Target sequence: MCRRFAFLFFAVFFAAGSALAQSNGAAAPPTQKPEAAPRISGEQENKIRHTVRNAKVDHVAKIDIPLRVGAEVPRNLHFYPFPKEVAEIVPEYGNYFYVVAAEKIVVIDPLSYRIVAILPA

Starting binder sequence: SSKEIIKVLRKQLRDLLEAMAEYQRKNGFSPDGYDGAKPYQPSDAEYEAMRARLKELRELIKEAQQ

Modelled complex:
């Protein structure tokens, strides 16, 4: 007759380990705005658009990924640094590359190869 | 001061991004990306060292901003 079940109550709360399976946030990239990307004013956006347009960089003709923040881009794209004038307006954009695709300025983190911002071109 | 340190680090970071972009041009990255061009993959070691330095500069700027 085994009377050693008295500690089974303490093990019942060990089922909380299955709660880790419920926190499956590793799904598709978030559709929400990331907190790390600062918002810019409409005036700042217009100046960035004008400056990028004057830079006359080559456009990516077709991009087969969803154009939204958090999406990963192919690593062999020709990324461009922002002109100095943009870094003077928004210093945080001086940390990033961009490409022009689908009439948008797609801002990309060269460390993660993920989109951090999308501006109309 | 921390403002002067951040200014110096941001200049180094901008210069590094320009060097990374130049590396891409010299190693035949396709400006078209997907459109019929044949992207060449540059040596990972040299470009990866630039990306590691970029990560270091970002951490230094973050520390200086605290």
């Amino acid at each position: 007759m085994c009377r050693r079940f008295a500690f089974l109550f303490f093990a019942v709360f060990f089922a909380a380990g299955s709660a880790l399976a419920q926190s499956n946030g590793a799904a598709a990239p978030p559709t929400q705005k990331p907190e790390a990307a600062p918002r810019i004013s409409g005036e700042q956006e217009n100046k960035i658009r004008h400056t990028v347009r004057n830079a006359k960089v080559d456009h990516v003709a077709k991009i087969d990924i969803p154009l939204r923040v958090g999406a990963e881009v192919p690593r062999n794209l020709h990324f461009y640094p922002f002109p100095k004038e943009v870094a003077e307006i928004v210093p945080e954009y001086g940390n990033y590359f961009y490409v022009v695709a689908a009439e948008k300025i797609v801002v990309i983190d060269p460390l993660s190869y993920r989109i951090v911002a999308i501006l109309p071109a | 001061s921390s403002k002067e340190i951040i200014k110096v680090l941001r200049k180094q970071l901008r210069d590094l991004l320009e060097a990374m972009a130049e590396y891409q041009r010299k190693n035949g990255f396709s400006p078209d990306g997907y459109d019929g061009a044949k992207p060449y993959q540059p040596s990972d070691a040299e470009y990866e060292a630039m990306r590691a330095r970029l990560k270091e500069l970002r951490e230094l700027i973050k520390e200086a901003q605290q």

The target is a DUF1236 domain-containing protein from Hyphomicrobiales, possibly just one domain of it. The site spans target R75 to P83, P91 to F97, and D109 to Y113. The 66-residue minibinder meets it with two helices and the loop between them. Every structure and outcome here is a computational prediction, with nothing measured.

## A21Y and R58M

What happens if binder A21 grows and R58 loses its charge? Together, A21Y and R58M are predicted to be deleterious, and no reliable pose emerges. A21 rests on target P81, where tyrosine may lack room. Methionine cannot reproduce R58's salt bridge to target D109 or its hydrogen bond to the target's N95 backbone. Either could be responsible.

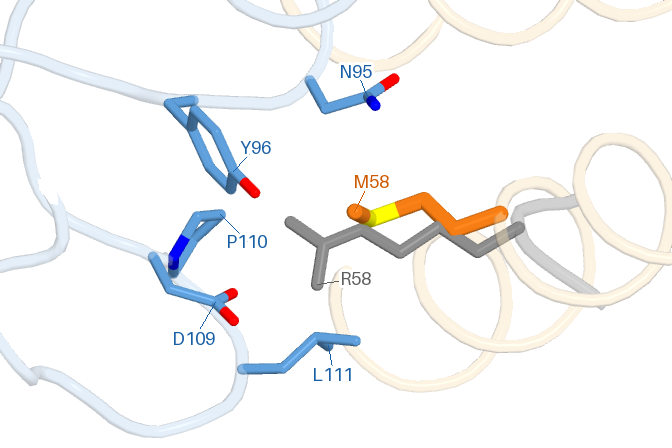
R58M on the earlier pose near target N95, D109 and L111, with the old side chain gray, the new one orange and target residues blue. These views use one predicted model apiece and draw its polar contacts as dashes; the text follows the consensus of the predictions, so the two can differ.

## Y34R and K55R

How do arginines fare in the binder's loop and second helix? Y34R with K55R is predicted to be beneficial and becomes the running best. R34 gives up tyrosine's contact with target P74, while R55 lies against target L111 as lysine did. The gain may arise elsewhere: binder Q24 now hydrogen bonds to the target's F79 backbone, and binder F29 meets target N76.

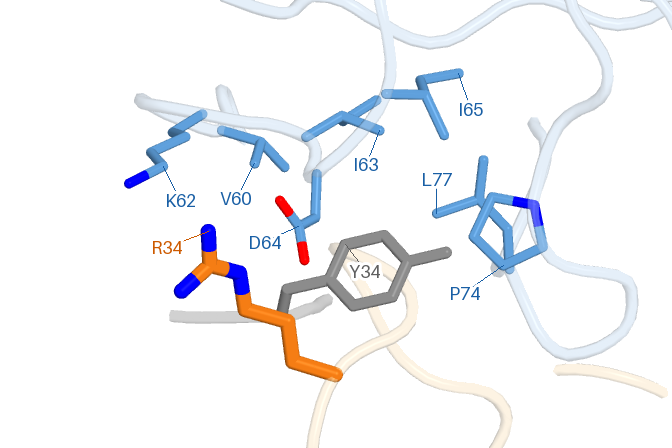
Y34R with target V60, P74 and L77.

## L17E and P31M

Can the first helix take an acid at position 17? The prediction for L17E with P31M is strongly deleterious, with no dependable pose. Binder L17 sits against target N95 and F97, where burying a charge would probably be costly. Binder P31 only grazes the target, though replacing a proline could also alter the loop.

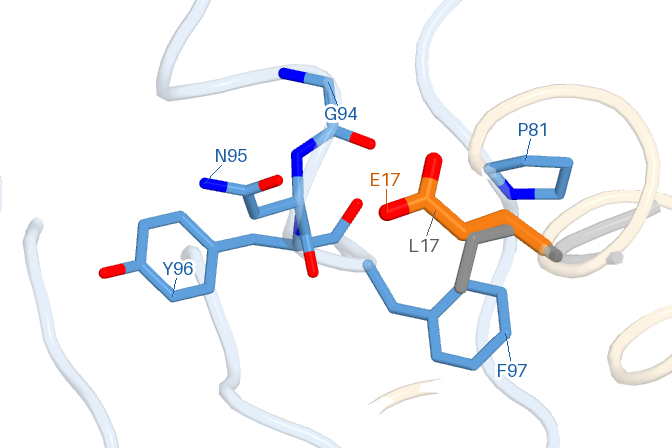
L17E on the earlier pose, near target N95 and F97.

## S30D and K38R

Do two changes in the binder's loop matter? S30D and K38R come out neutral in the prediction and are not kept. Position 30 loses backbone hydrogen bonds to target N76 and H78, and position 38 loses a faint touch on N76. New contacts, including binder L17 with target Y96 and P110, may compensate.

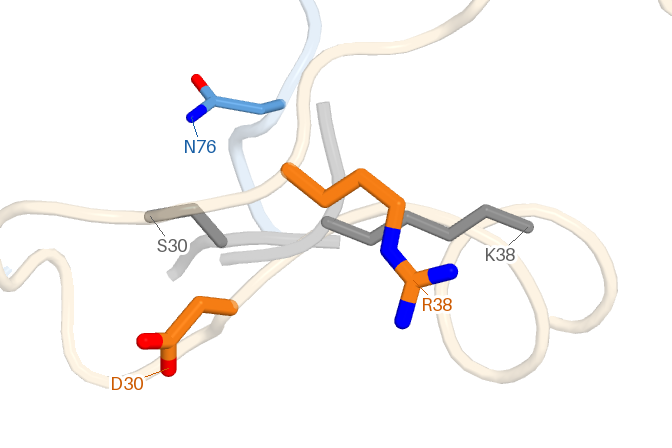
S30D and K38R beside target N76.

## R25Q and R34N

What if two binder arginines become amides? R25Q with R34N is predicted to be neutral, so the running best stands. Q25 settles more closely against target H78, and N34 just brushes target N76. Neither arginine had a firm contact to lose.

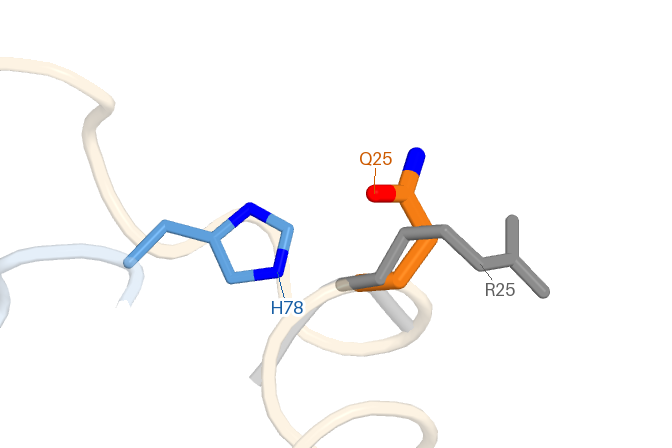
R25Q beside target H78.

## L17Y and R51L

How does the binder respond to L17Y and R51L? This variant is predicted to be deleterious. Y17 adds contacts with target P81 and G94 and a hydrogen bond to the N95 backbone, but binder R10, L13 and E18 lose contacts. Leucine at 51 cannot make arginine's hydrogen bonds to the target's P110 and L111 backbone. These losses plausibly outweigh the gains.

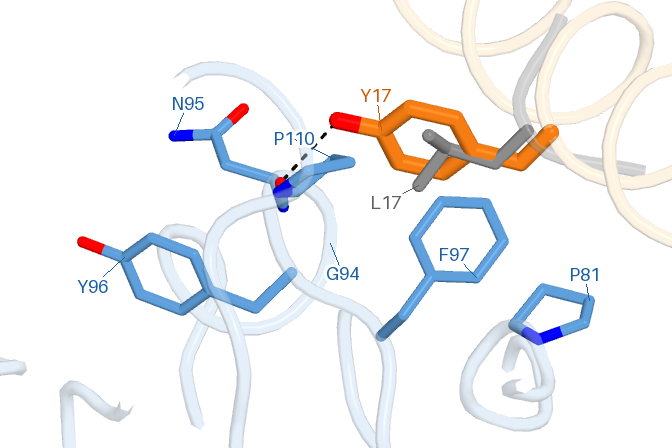
L17Y among target P81, G94, N95 and F97.

## Q24R and P31N

What do Q24R and P31N do along the target's R75 to F79 stretch? The pair is predicted to be beneficial and is carried forward. Binder R24 trades glutamine's bond to the F79 backbone for bonds to the backbone of target R75 and L77, while lying against F79. Where proline made only glancing contact, N31 hydrogen bonds to the backbone of target D58, A61 and H78. Either mutation may contribute.

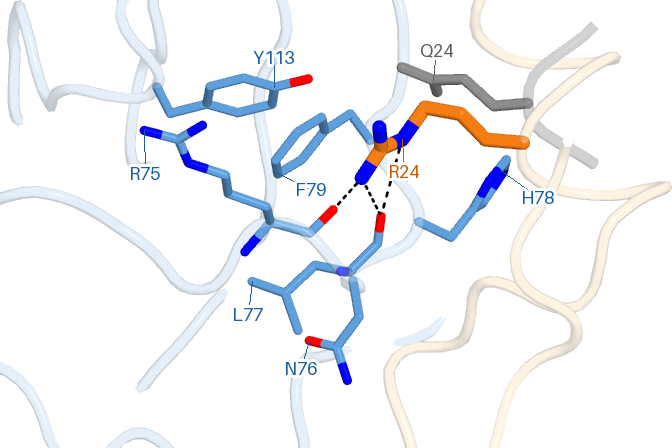
Q24R with target R75, L77 and F79.

## L17K and R58L

Can a positive charge move from the binder's second helix to its first? L17K with R58L is predicted to be severely deleterious, leaving no trustworthy pose. Lysine brings charge to a position that leucine fills against target N95, Y96 and F97. Leucine at 58 can pair with neither target D109 nor the N95 backbone.

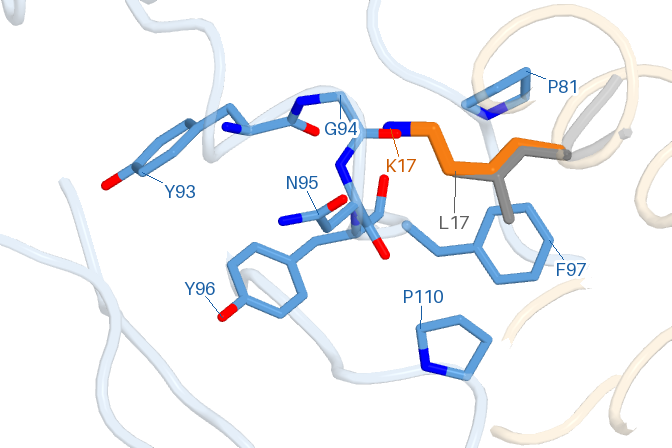
L17K on the earlier pose, near target N95, Y96 and F97.

## R51K and Q66V

Can lysine stand in for binder R51? Combined with Q66V, R51K is predicted to be deleterious. K51 still touches target L111 but loses the hydrogen bonds to the P110 and L111 backbone. Binder position 66 has no stable contact in either form, so the likelier cause is losing arginine's broad, hydrogen-donating guanidinium group.

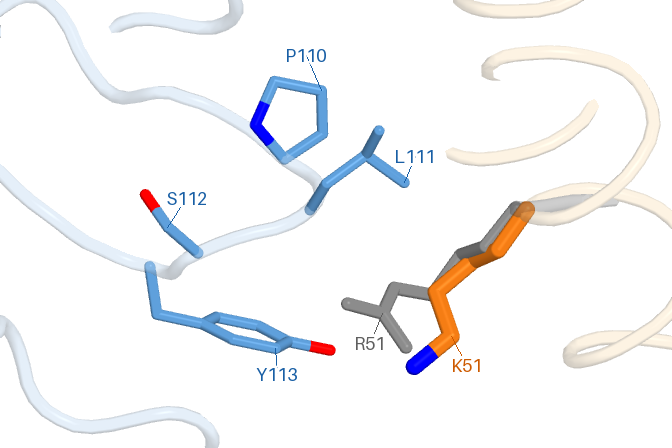
R51K beside target P110 and L111.

## L17F and R58E

What about an aromatic ring at binder 17 and a reversed charge at 58? L17F and R58E are predicted to be highly deleterious, and the binder adopts a different pose. F17 keeps target F97 but leaves N95 and Y96 for H78, F79 and P81. E58 bonds to target Y113, perhaps repelled by D109, arginine's former partner.

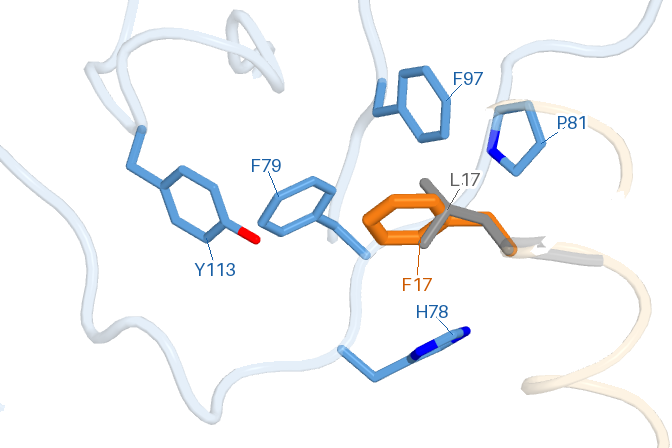
L17F with target H78, F79, P81 and F97, the old binder overlaid on the new pose.

## F29L and R55Y

Are binder F29 and R55 replaceable? The model predicts a strongly deleterious effect for F29L with R55Y. The pose shifts, L29 loses phenylalanine's contact with target N76, and Y55 leaves target L111 and only skims R75. Binder A21 also parts from target P81, so the disturbance extends beyond the mutations.

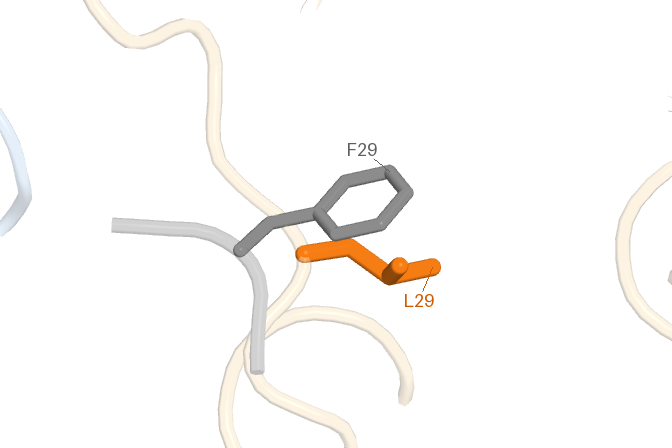
F29L, with the old binder overlaid on the new pose.

## E18W and N31G

What follows from enlarging binder position 18 and shrinking 31? E18W with N31G is predicted to be beneficial, giving a new running best in a shifted pose. W18 keeps glutamate's contact with target P81 and adds a hydrogen bond to the F82 backbone; aromatic rings often stack well on proline. G31 exchanges asparagine's several contacts for one backbone bond with target N76, possibly helped by glycine's flexibility. Their separate shares are unknown.

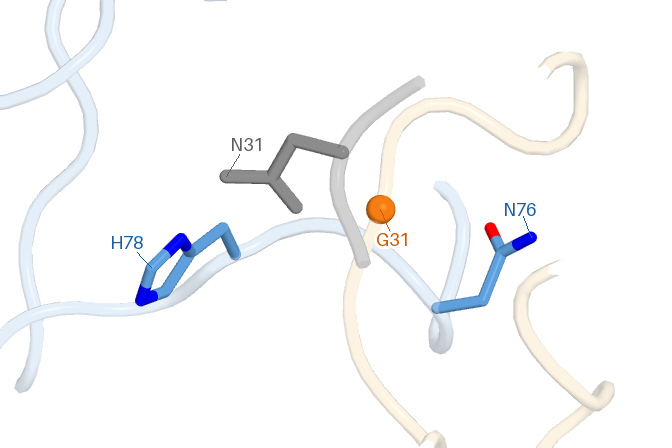
N31G near target N76 and H78, the old binder overlaid on the new pose.

## Q12E and A21G

Does the methyl group of binder A21 count? A21G, made alongside Q12E, is predicted to be deleterious. Position 12 has no steady target contact either way. Glycine loses target P81 and scarcely reaches F97, the pose shifts, and binder W18 loses its bond to target F82. Poorer packing and a less stable helix are plausible causes.

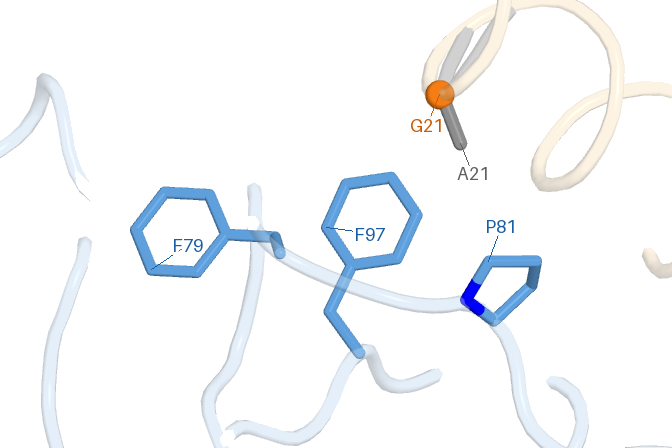
A21G beside target F79, P81 and F97.

## W18V and R24E

How does the first helix fare with W18V and R24E? A large deleterious effect is predicted, and no convincing pose remains. Valine offers target P81 less surface than tryptophan and has no side-chain donor for the F82 backbone. Glutamate cannot donate arginine's hydrogen bonds to the backbone of target R75 and L77.

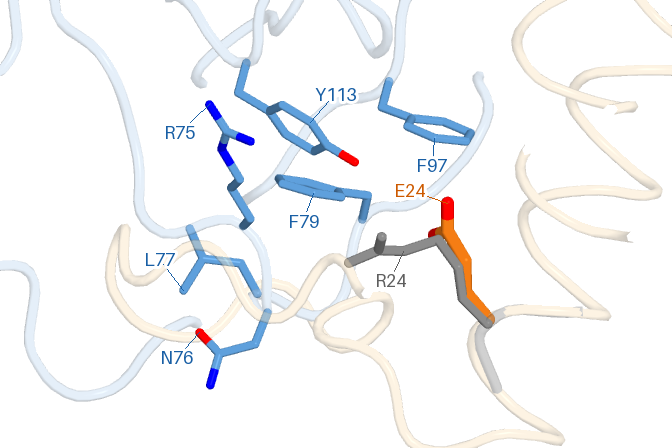
R24E on the earlier pose, near target R75, L77 and F79.

## R10A and R55S

Can short side chains replace binder R10 and R55? R10A with R55S is predicted to be sharply deleterious. A10 loses the contact with target P91 and the salt bridge to E92, while S55 no longer reaches target L111. The pose shifts, and binder L17, W18 and R51 each lose an interaction, suggesting that one or both arginines help position the helices.

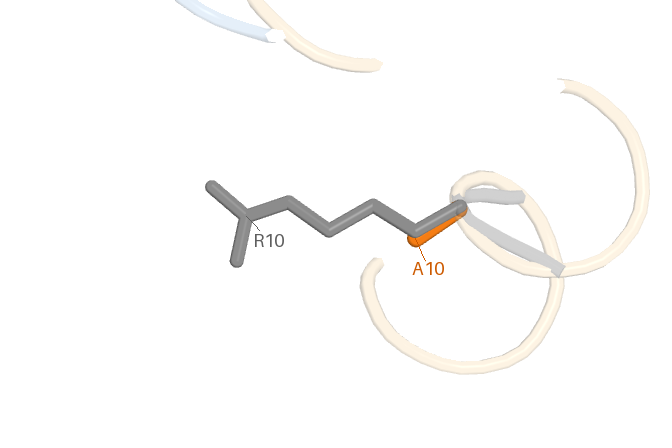
R10A, with the old binder overlaid on the new pose.

## A21R and S30T

Is there room for A21R and S30T? This pair is predicted to be very deleterious, with no credible pose. Binder A21 nestles against target P81 and F97, where a long, charged arginine probably fits poorly. The milder change at binder S30, which rests on target H78, may also contribute.

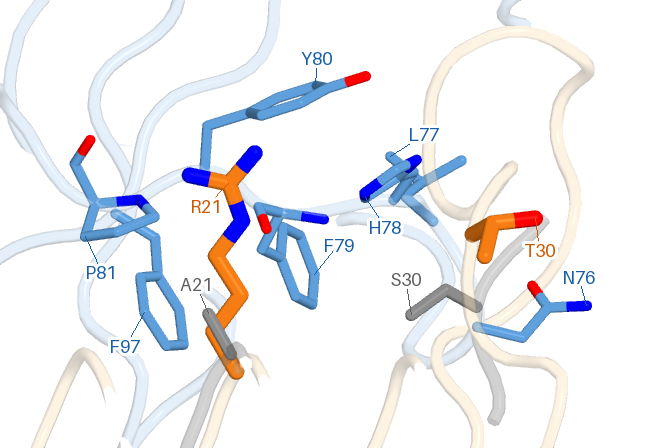
A21R and S30T on the earlier pose, near target H78, P81 and F97.

## What the target asks of a binder

The best design overall is the E18W and N31G variant, carrying E18W, Q24R, P31G, Y34R and K55R relative to the start. It is predicted to be far better than the starting binder, with a confidently modelled interface.

Its sequence: SSKEIIKVLRKQLRDLLWAMAEYRRKNGFSGDGRDGAKPYQPSDAEYEAMRARLRELRELIKEAQQ

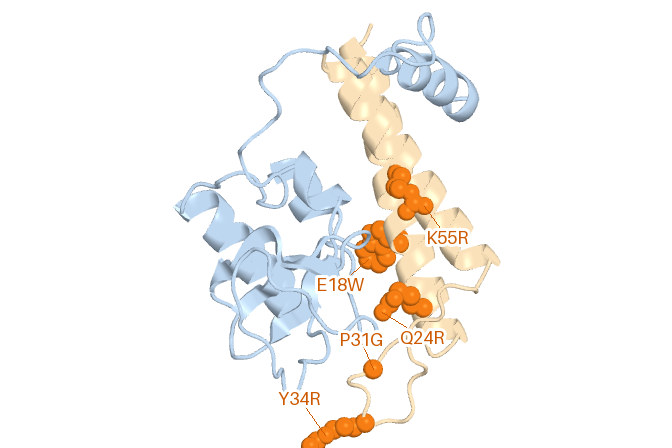
The final complex, with the target pale blue, the binder pale orange and side chains that differ from the start as orange spheres.

Because mutations come in pairs, preferences at single positions remain inferences. On the binder's first helix, the predictions favor leucine at 17 against target N95, Y96 and F97, alanine at 21 against P81 and F97, and tryptophan at 18 on P81. They also favor arginine at 10 for target E92, and at 24 for the R75 and L77 backbone.

On the second helix, the predictions favor binder R51 for the target's P110 and L111 backbone, and R58 for target D109 and the N95 backbone. Binder L54 and R55 complete the packing around target L111. The binder's loop appears more tolerant, with glycine at 31 bonding to the target's N76 backbone.

The predictions argue against charged or aromatic residues at binder 17, against either bulk or glycine at 21, and against giving up the interface arginines, even for lysine at 51.